User: The target is a CheY-like chemotaxis protein from Parvularcula.

Target sequence: MNPLAYFASNDSGFPAFGSSADEPADLTALRGKRVLLVEDEALVAMELELAIENVGAEVIGPASTLARAEEATRAERIDAAILDINLNGQDVFPVADYLVARGIPFVFQTGHGQRRDLVERYPDVPICKKPQPSSAVLQALGEVVRRRSQPS

Starting binder: MTVKEVVEEAMEEAEEYSEQFLYYDNAIIRMYIRFRLRRVLKKYGVSVSEEEFDRLSEEMFEAFLEYLEEIRRRRQ

The two are predicted to dock like this:
Amino acid sequence: MNPLAYFASNDSGFPAFGSSADEPADLTALRGKRVLLVEDEALVAMELELAIENVGAEVIGPASTLARAEEATRAERIDAAILDINLNGQDVFPVADYLVARGIPFVFQTGHGQRRDLVERYPDVPICKKPQPSSAVLQALGEVVRRRSQPS
Amino acid sequence: MTVKEVVEEAMEEAEEYSEQFLYYDNAIIRMYIRFRLRRVLKKYGVSVSEEEFDRLSEEMFEAFLEYLEEIRRRRQ
């Protein structure tokens, strides 16, 4: 009799596809979350969609434009977000400001350094510099999701 | 939701990113089309056989290549 099988069958906090004590707590925090993905590059979006689904989260989007991202914020319940700074020359800041106002945790992705403006405007929001593994982006997001659930 | 509606939604999603695919080879485009179709099928809980999936994805792929050719003509 495998005692770990008992915990896997009864633990709603374990991963849906089989529990693992090795999975980082940051990724576990994303299970069941609805994650808005704002990304204008098709294959980068695909990679992040797969990674989000693999940790047990749901993808909202992907949204390739500011207009589509704004539509998603109005139409969908959003628990967390991954925002590309540059959407074909459009700034993502209206969406970022909406998320801040609603207390929704998120991370930025950037290809290069407009970091001074981001740090000043969004001091508590992680910035993931491209290129970066999708797992690192998800870990950064999971960390901010966990911090939000423990306010003080 | 019908299979036809699933394919239409998957096609709309692929078309949103279409200008990027002007520079990719057909193997990458085909892989992306299959990804989109699987994603929308899963989203709505629509099951199809692997044979039907292969047929639908190839039809969608050919339609997408025609769409890309229209974009190329307009850019000339």

All structures and binding changes here are computed predictions, not laboratory measurements. Would you expect replacing the binder's arginine 39 with lysine to destabilise the complex?

Advisor: No, stability likely stays the same. Both positive side chains, on the binder's second helix, pack against target Glu49 and form a salt bridge with it. Arginine's hydrogen bond to the target's Gly61 backbone disappears, apparently at little cost. The starting design remains the baseline.

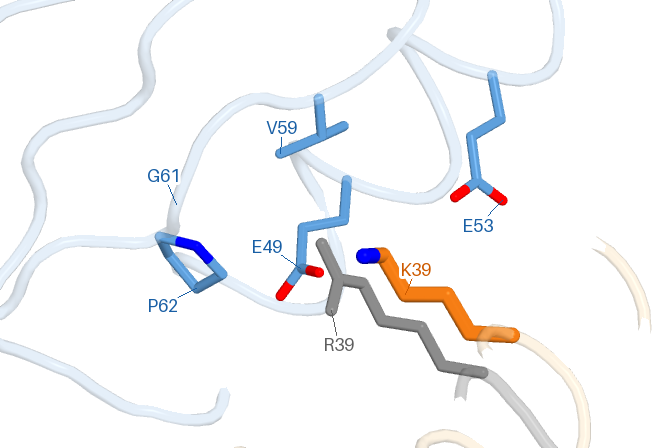
Arginine 39 to lysine near target Glu49 and Gly61, with the old side chain gray, the new orange and target residues blue. The close-ups each come from a single predicted structure, whose polar contacts are dashed; the text counts only contacts that most of the models share.

User: Explain what tyrosine 32 to histidine, phenylalanine 35 to asparagine and arginine 36 to glutamine do together.

Advisor: They greatly impair predicted binding. Position 32 loses target Ala42, position 35 loses target Met46 and Glu49, and position 36 trades its salt bridge with Glu49 for a hydrogen bond. Smaller polar groups probably cover this largely hydrophobic target helix poorly, though the blame cannot be divided.

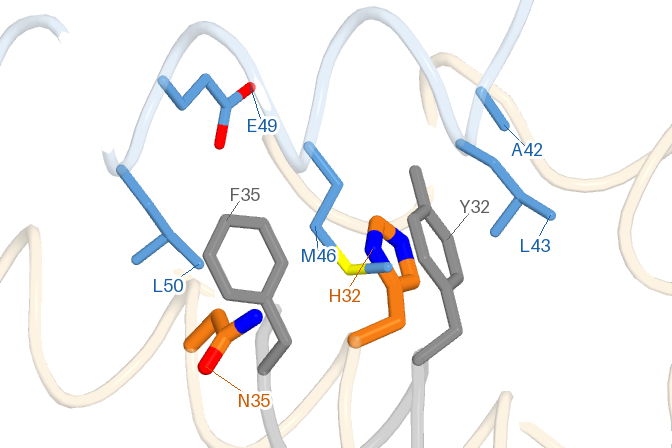
Tyrosine 32 to histidine and phenylalanine 35 to asparagine, near target Ala42, Met46 and Leu50.

User: Give me a call on glutamine 20 to arginine: keep, cut or indifferent?

Advisor: Cut; predicted binding worsens. From the first helix, Gln20 hydrogen-bonds to the backbone of target Asp40 and Ala42. Arginine gains salt bridges with target Asp40 and Glu41 but loses the Ala42 bond, suggesting that fitting the backbone matters more here than complementing the charge.

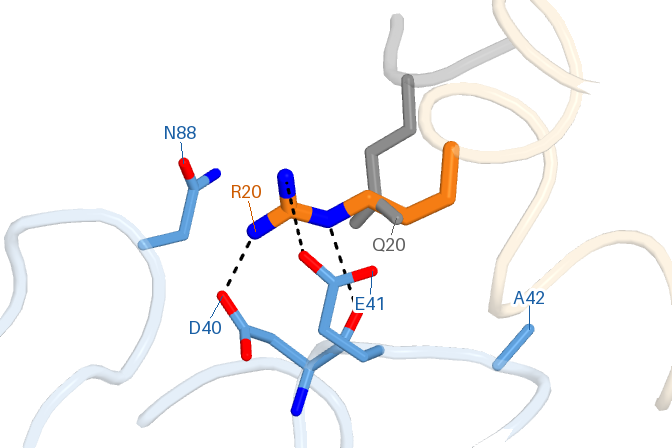
Glutamine 20 to arginine, beside target Asp40, Glu41 and Ala42.

User: Do glutamate 16 to lysine, tyrosine 17 to arginine and arginine 39 to lysine leave binding unchanged?

Advisor: No, predicted binding falls sharply and the binder shifts. Glu16 hydrogen-bonds to target Ser64 and pairs with target Arg68, whereas lysine puts like charges together. Arg17 loses most of tyrosine's packing along the target's loops. Lys39 is harmless alone, which points to the other two.

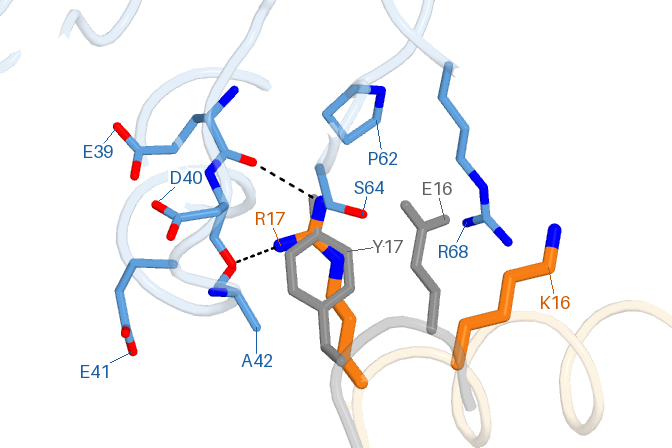
Glutamate 16 to lysine and tyrosine 17 to arginine, near target Asp40, Ser64 and Arg68.

User: Is glutamine 20 to asparagine harmful or helpful?

Advisor: Helpful, the predictions suggest. Asparagine keeps both bonds to the target's Asp40 and Ala42 backbone and packs on Ala42 instead of Glu41, while binder Tyr17 gains target Ala45. The shorter amide may let the helix sit more snugly. This becomes the baseline.

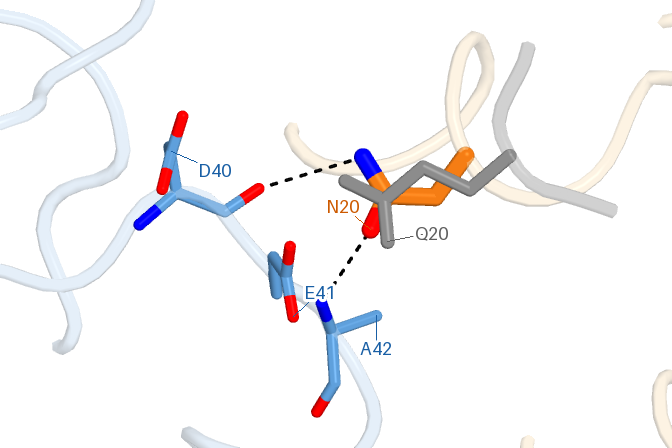
Glutamine 20 to asparagine, beside target Asp40, Glu41 and Ala42.

User: Might a variant with tyrosine 17 to glycine and phenylalanine 35 to tyrosine bind more poorly?

Advisor: Yes, much poorer binding is expected. Glycine removes a ring that touches target Asp40, Glu41, Ala42, Ala45, Pro62 and Ser64, and binder Asn20 loses its contacts too. Tyr35 retains much of its packing and hydrogen-bonds to target Glu49, so glycine, which also destabilises helices, is the likelier cause.

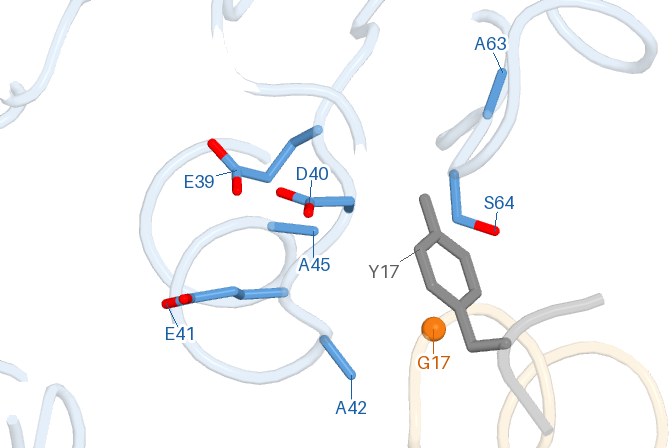
Tyrosine 17 to glycine, near target Asp40, Ala42 and Ser64.

User: Would you expect glutamate 16 to aspartate, phenylalanine 35 to histidine and arginine 39 to methionine to destabilise the complex?

Advisor: No, it is likely stabilised. Asp16 preserves the salt bridge with target Arg68. His35 keeps the ring's packing on target Met46, Glu49 and Leu50 and adds a hydrogen bond to Glu49. Met39 gives up salt bridges but lies against target Glu49 and Glu53, while binder Lys42 now pairs with Glu53. No single replacement can take the credit, and all three enter the baseline.

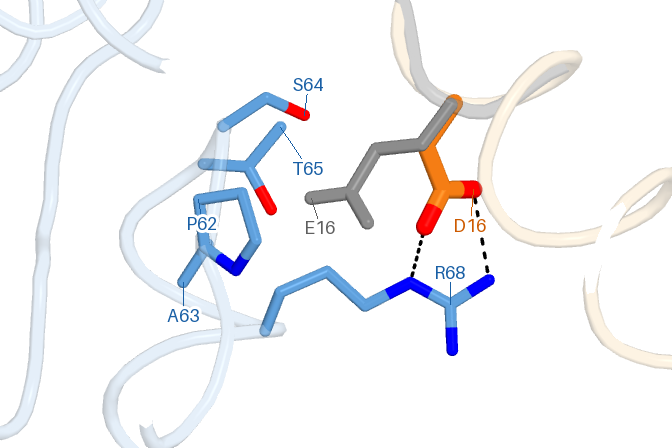
Glutamate 16 to aspartate, near target Ser64 and Arg68.

User: Explain what arginine 36 to alanine does.

Advisor: It impairs predicted binding. Alanine cannot reach the target, so the salt bridge with target Glu49 goes. Binder Glu13 also ends up near Glu49, suggesting that arginine offsets the repulsion between these acids.

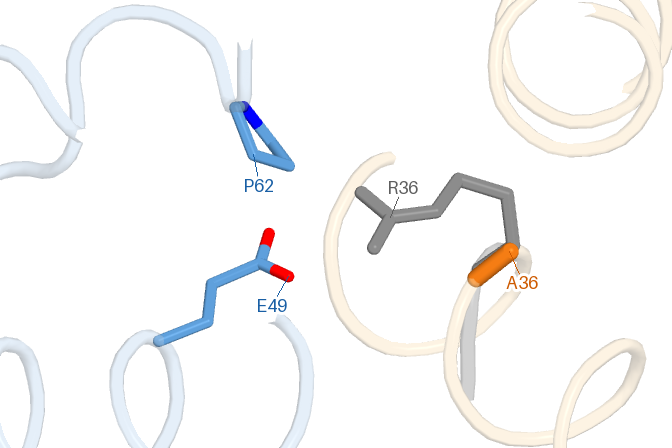
Arginine 36 to alanine, near target Glu49 and Pro62.

User: And arginine 36 to glutamine: keep, cut or indifferent?

Advisor: Cut; binding is predicted to worsen. Glutamine is polar but shorter and uncharged, and only grazes target Glu49. Polarity alone seems no substitute for the salt bridge.

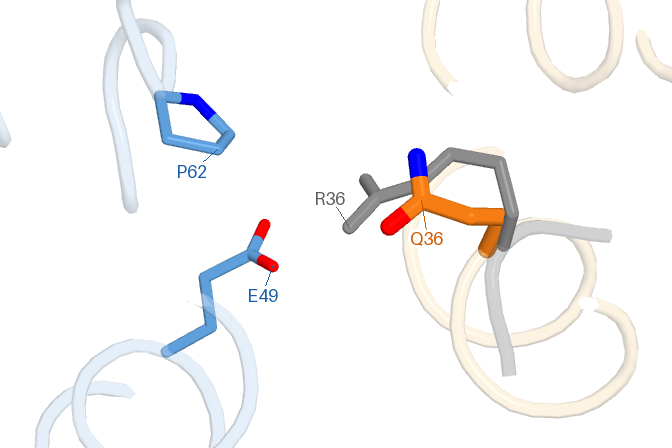
Arginine 36 to glutamine, near target Glu49 and Pro62.

User: Do asparagine 20 to serine and arginine 36 to methionine leave binding unchanged?

Advisor: No, computed binding drops steeply. Serine keeps both backbone hydrogen bonds but stops packing on target Glu41, and methionine makes no lasting contact in place of the Glu49 salt bridge. That missing charge fits the previous two rounds, though serine may add to the loss.

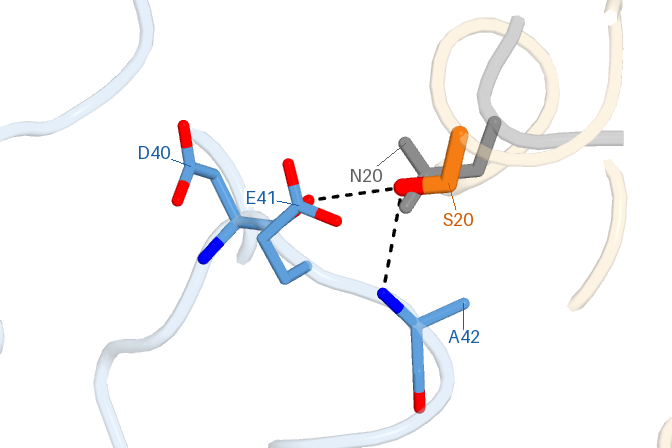
Asparagine 20 to serine, beside target Asp40, Glu41 and Ala42.

User: Are aspartate 16 to serine, tyrosine 17 to phenylalanine and phenylalanine 21 to tryptophan harmful or helpful?

Advisor: Very harmful together, by prediction. Ser16 hydrogen-bonds to target Ser64 but cannot form the Arg68 salt bridge. Phe17 packs like tyrosine, without its bond to the target's Glu39 backbone. Trp21 adds target Leu43, while binder Asn20 stops packing on Ala42. Lost polar contacts or the extra bulk could be responsible.

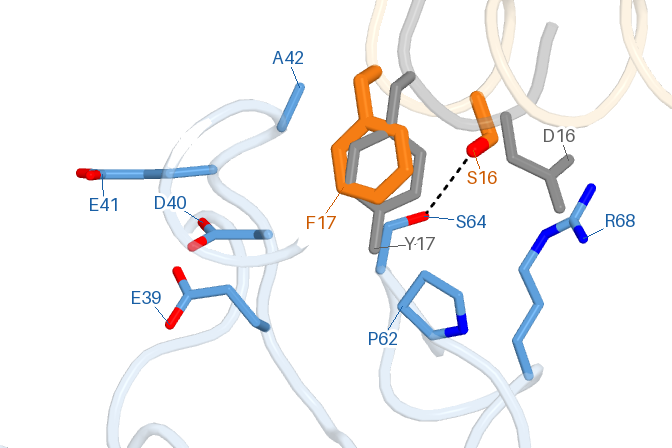
Aspartate 16 to serine and tyrosine 17 to phenylalanine, near target Glu39, Ser64 and Arg68.

User: Might tyrosine 32 to tryptophan with glutamate 62 to lysine bind more poorly?

Advisor: No; it should bind better. Trp32 rests on target Ala42 as tyrosine does, and binder position 62, on the third helix, has no lasting target contact either way. Binder Arg38 gains a salt bridge with target Glu53, but the replaced residues' own contacts do not explain the improvement. Both join the baseline.

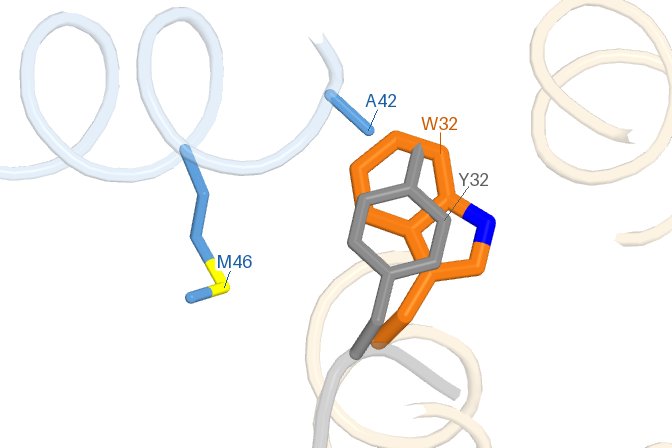
Tyrosine 32 to tryptophan, near target Ala42 and Met46.

User: Would you expect asparagine 20 to leucine and arginine 38 to tyrosine to destabilise the complex?

Advisor: Yes, it is likely destabilised considerably. Leucine resembles asparagine in size, but its side chain cannot hydrogen-bond to the target's Asp40 and Ala42 backbone and merely touches Glu41. Tyr38 reduces the salt bridge with target Glu53 to a hydrogen bond. Either loss may matter.

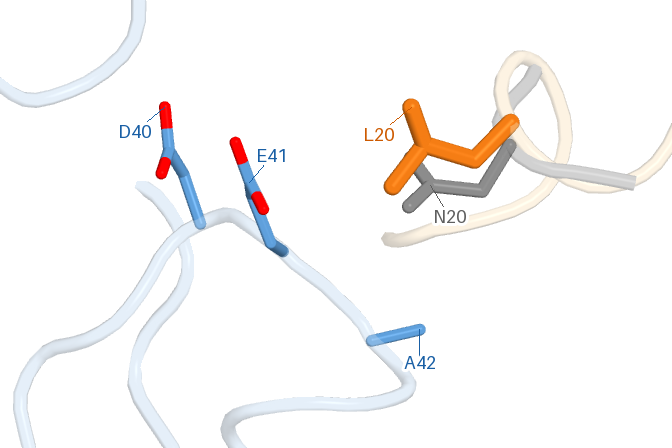
Asparagine 20 to leucine beside target Asp40 and Ala42, with the old binder overlaid on the new pose.

User: Explain what arginine 36 to isoleucine does.

Advisor: It weakens predicted binding. Isoleucine loses both the salt bridge with target Glu49 and the packing on target Pro62, and binder Glu13 again sits near Glu49. Hydrophobic bulk apparently cannot replace a long, positive side chain here.

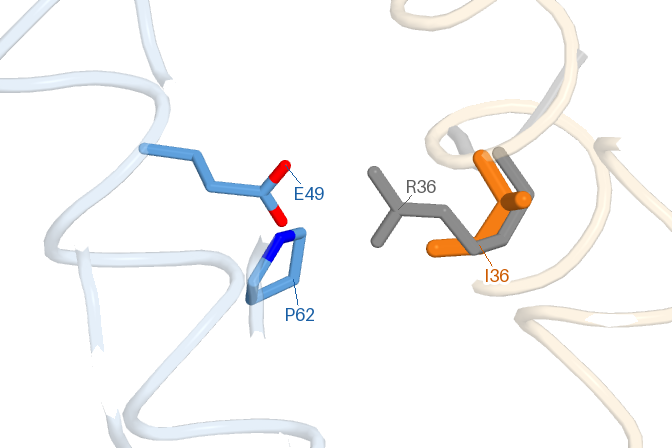
Arginine 36 to isoleucine, near target Glu49 and Pro62.

User: What is your call on asparagine 20 to glutamine, tryptophan 32 to tyrosine and arginine 36 to alanine?

Advisor: Cut; predicted binding is far worse. Gln20 keeps the backbone bonds and Tyr32 still touches target Ala42, but Ala36 abandons target Glu49 and Pro62, and binder Arg38 loses target Glu53. Alanine hurts by itself on an earlier baseline, and the two reversions may deepen the loss.

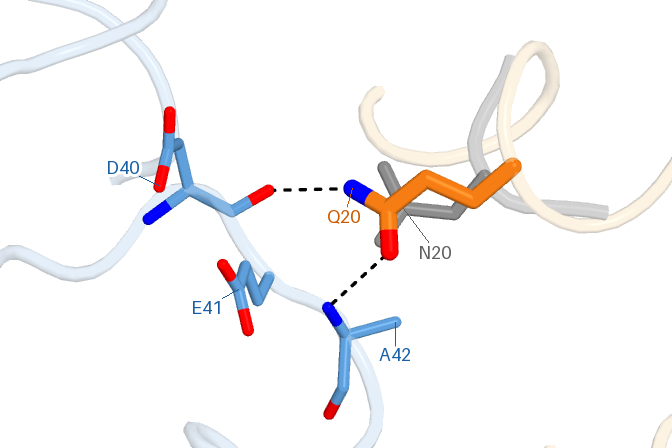
Asparagine 20 to glutamine, beside target Asp40, Glu41 and Ala42.

User: Do aspartate 16 to glutamate, tyrosine 17 to phenylalanine and asparagine 20 to glutamine leave binding unchanged?

Advisor: Yes, predicted binding is about the same, so the baseline stays. Glu16 hydrogen-bonds to target Ser64 and packs on Arg68, though without the salt bridge. Phe17 loses the bond to target Glu39 but retains most packing, and Gln20 keeps both backbone bonds. Tyrosine's hydroxyl looks dispensable, at least in this combination.

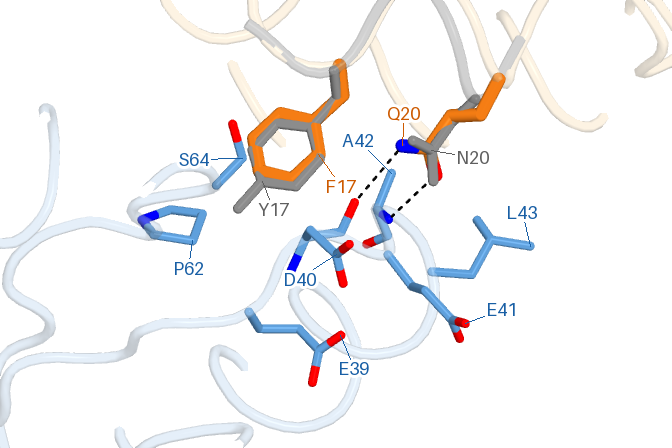
Tyrosine 17 to phenylalanine and asparagine 20 to glutamine, near target Glu39, Asp40 and Ala42.

User: Are tyrosine 17 to methionine and asparagine 20 to histidine harmful or helpful?

Advisor: Markedly harmful, it appears from the predictions. Met17 loses the bond to target Glu39 and packing on Glu41 and Ala45. His20 bonds to the target's Asp40 backbone but not to Ala42. A flexible chain probably fills the ring's place poorly, and histidine may not match the amide's geometry, but the effects are not separated.

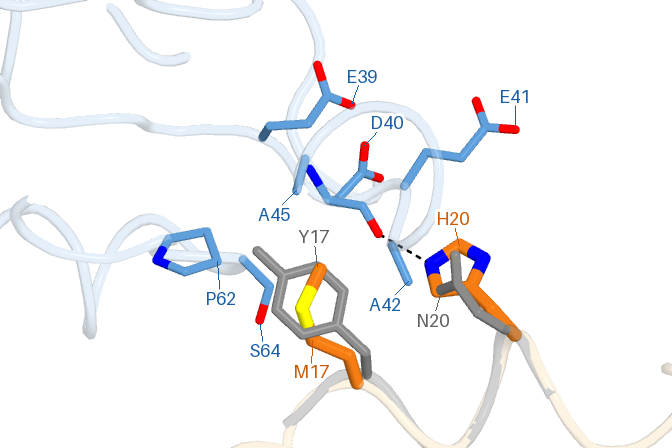
Tyrosine 17 to methionine and asparagine 20 to histidine, near target Asp40, Ala42 and Ala45.

User: Might the methionine 39 to lysine variant bind more poorly?

Advisor: Yes, poorer binding is expected. Lysine gains a salt bridge with target Glu49 but loses methionine's packing on target Glu53 and Val59, and binder Arg38 no longer pairs with Glu53. With positive neighbours already serving these acids, nonpolar packing seems more useful here than another charge.

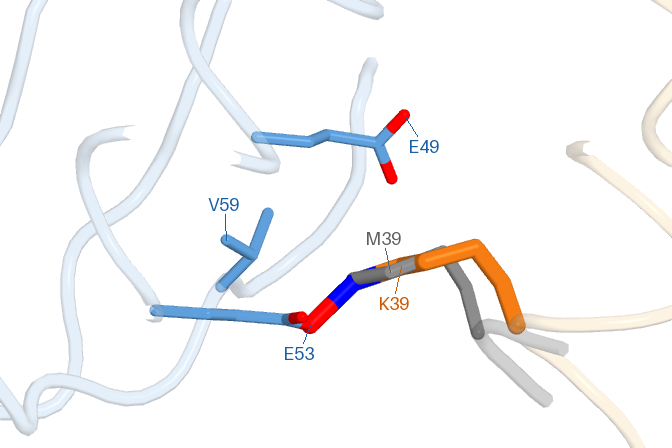
Methionine 39 to lysine, near target Glu49, Glu53 and Val59.

User: Would you expect asparagine 20 to serine, tyrosine 24 to phenylalanine and histidine 35 to valine to destabilise the complex?

Advisor: Yes, it is likely much less stable. Ser20 here loses both backbone bonds, and Val35 touches only target Met46, giving up Glu49 and Leu50. Phe24, in a binder loop, gains target Leu43, which seemingly cannot compensate.

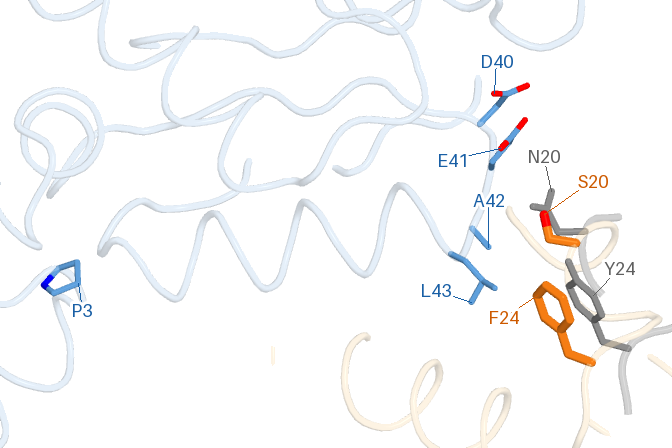
Asparagine 20 to serine and tyrosine 24 to phenylalanine, near target Asp40, Ala42 and Leu43.

User: Which design is best overall, and what does this target want?

Advisor: The best is the baseline carrying Asp16, Asn20, Trp32, His35, Met39 and Lys62. It is predicted to bind far better than the start, with a confidently modelled interface.

Its sequence: MTVKEVVEEAMEEAEDYSENFLYYDNAIIRMWIRHRLRMVLKKYGVSVSEEEFDRLSEEMFKAFLEYLEEIRRRRQ

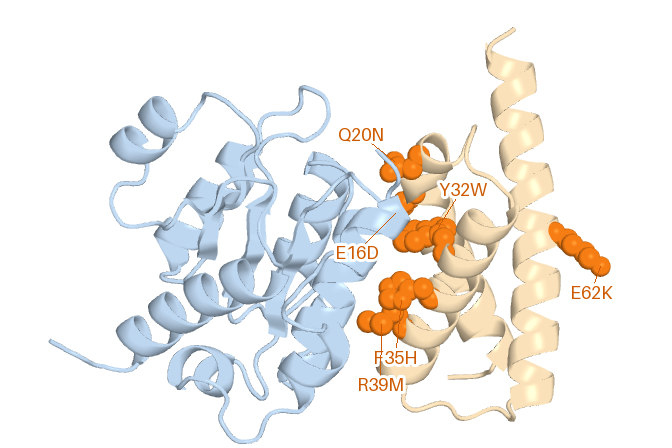
The final complex, with the target pale blue, the binder pale orange and side chains that differ from the start as orange spheres.

On the binder's first helix, the predictions favor an acid at 16 facing target Ser64 and Arg68, an aromatic ring at 17 spanning the target's loops, and an amide at 20, preferably asparagine, bonding to the target's Asp40 and Ala42 backbone.

On the second helix, they favor rings at 32 and 35 over target Ala42, Met46 and Leu50, arginine at 36 for target Glu49, and methionine at 39 against target Glu53 and Val59, with binder Arg38 and Lys42 pairing with Glu53. The evidence is firmest at 20, 36 and 39, where single replacements isolate the effects.

They argue against removing the charge at 36, placing arginine at 20 or swapping Met39 for lysine. Less directly, they discourage a positive residue at 16 and losing the rings at 17 or 35.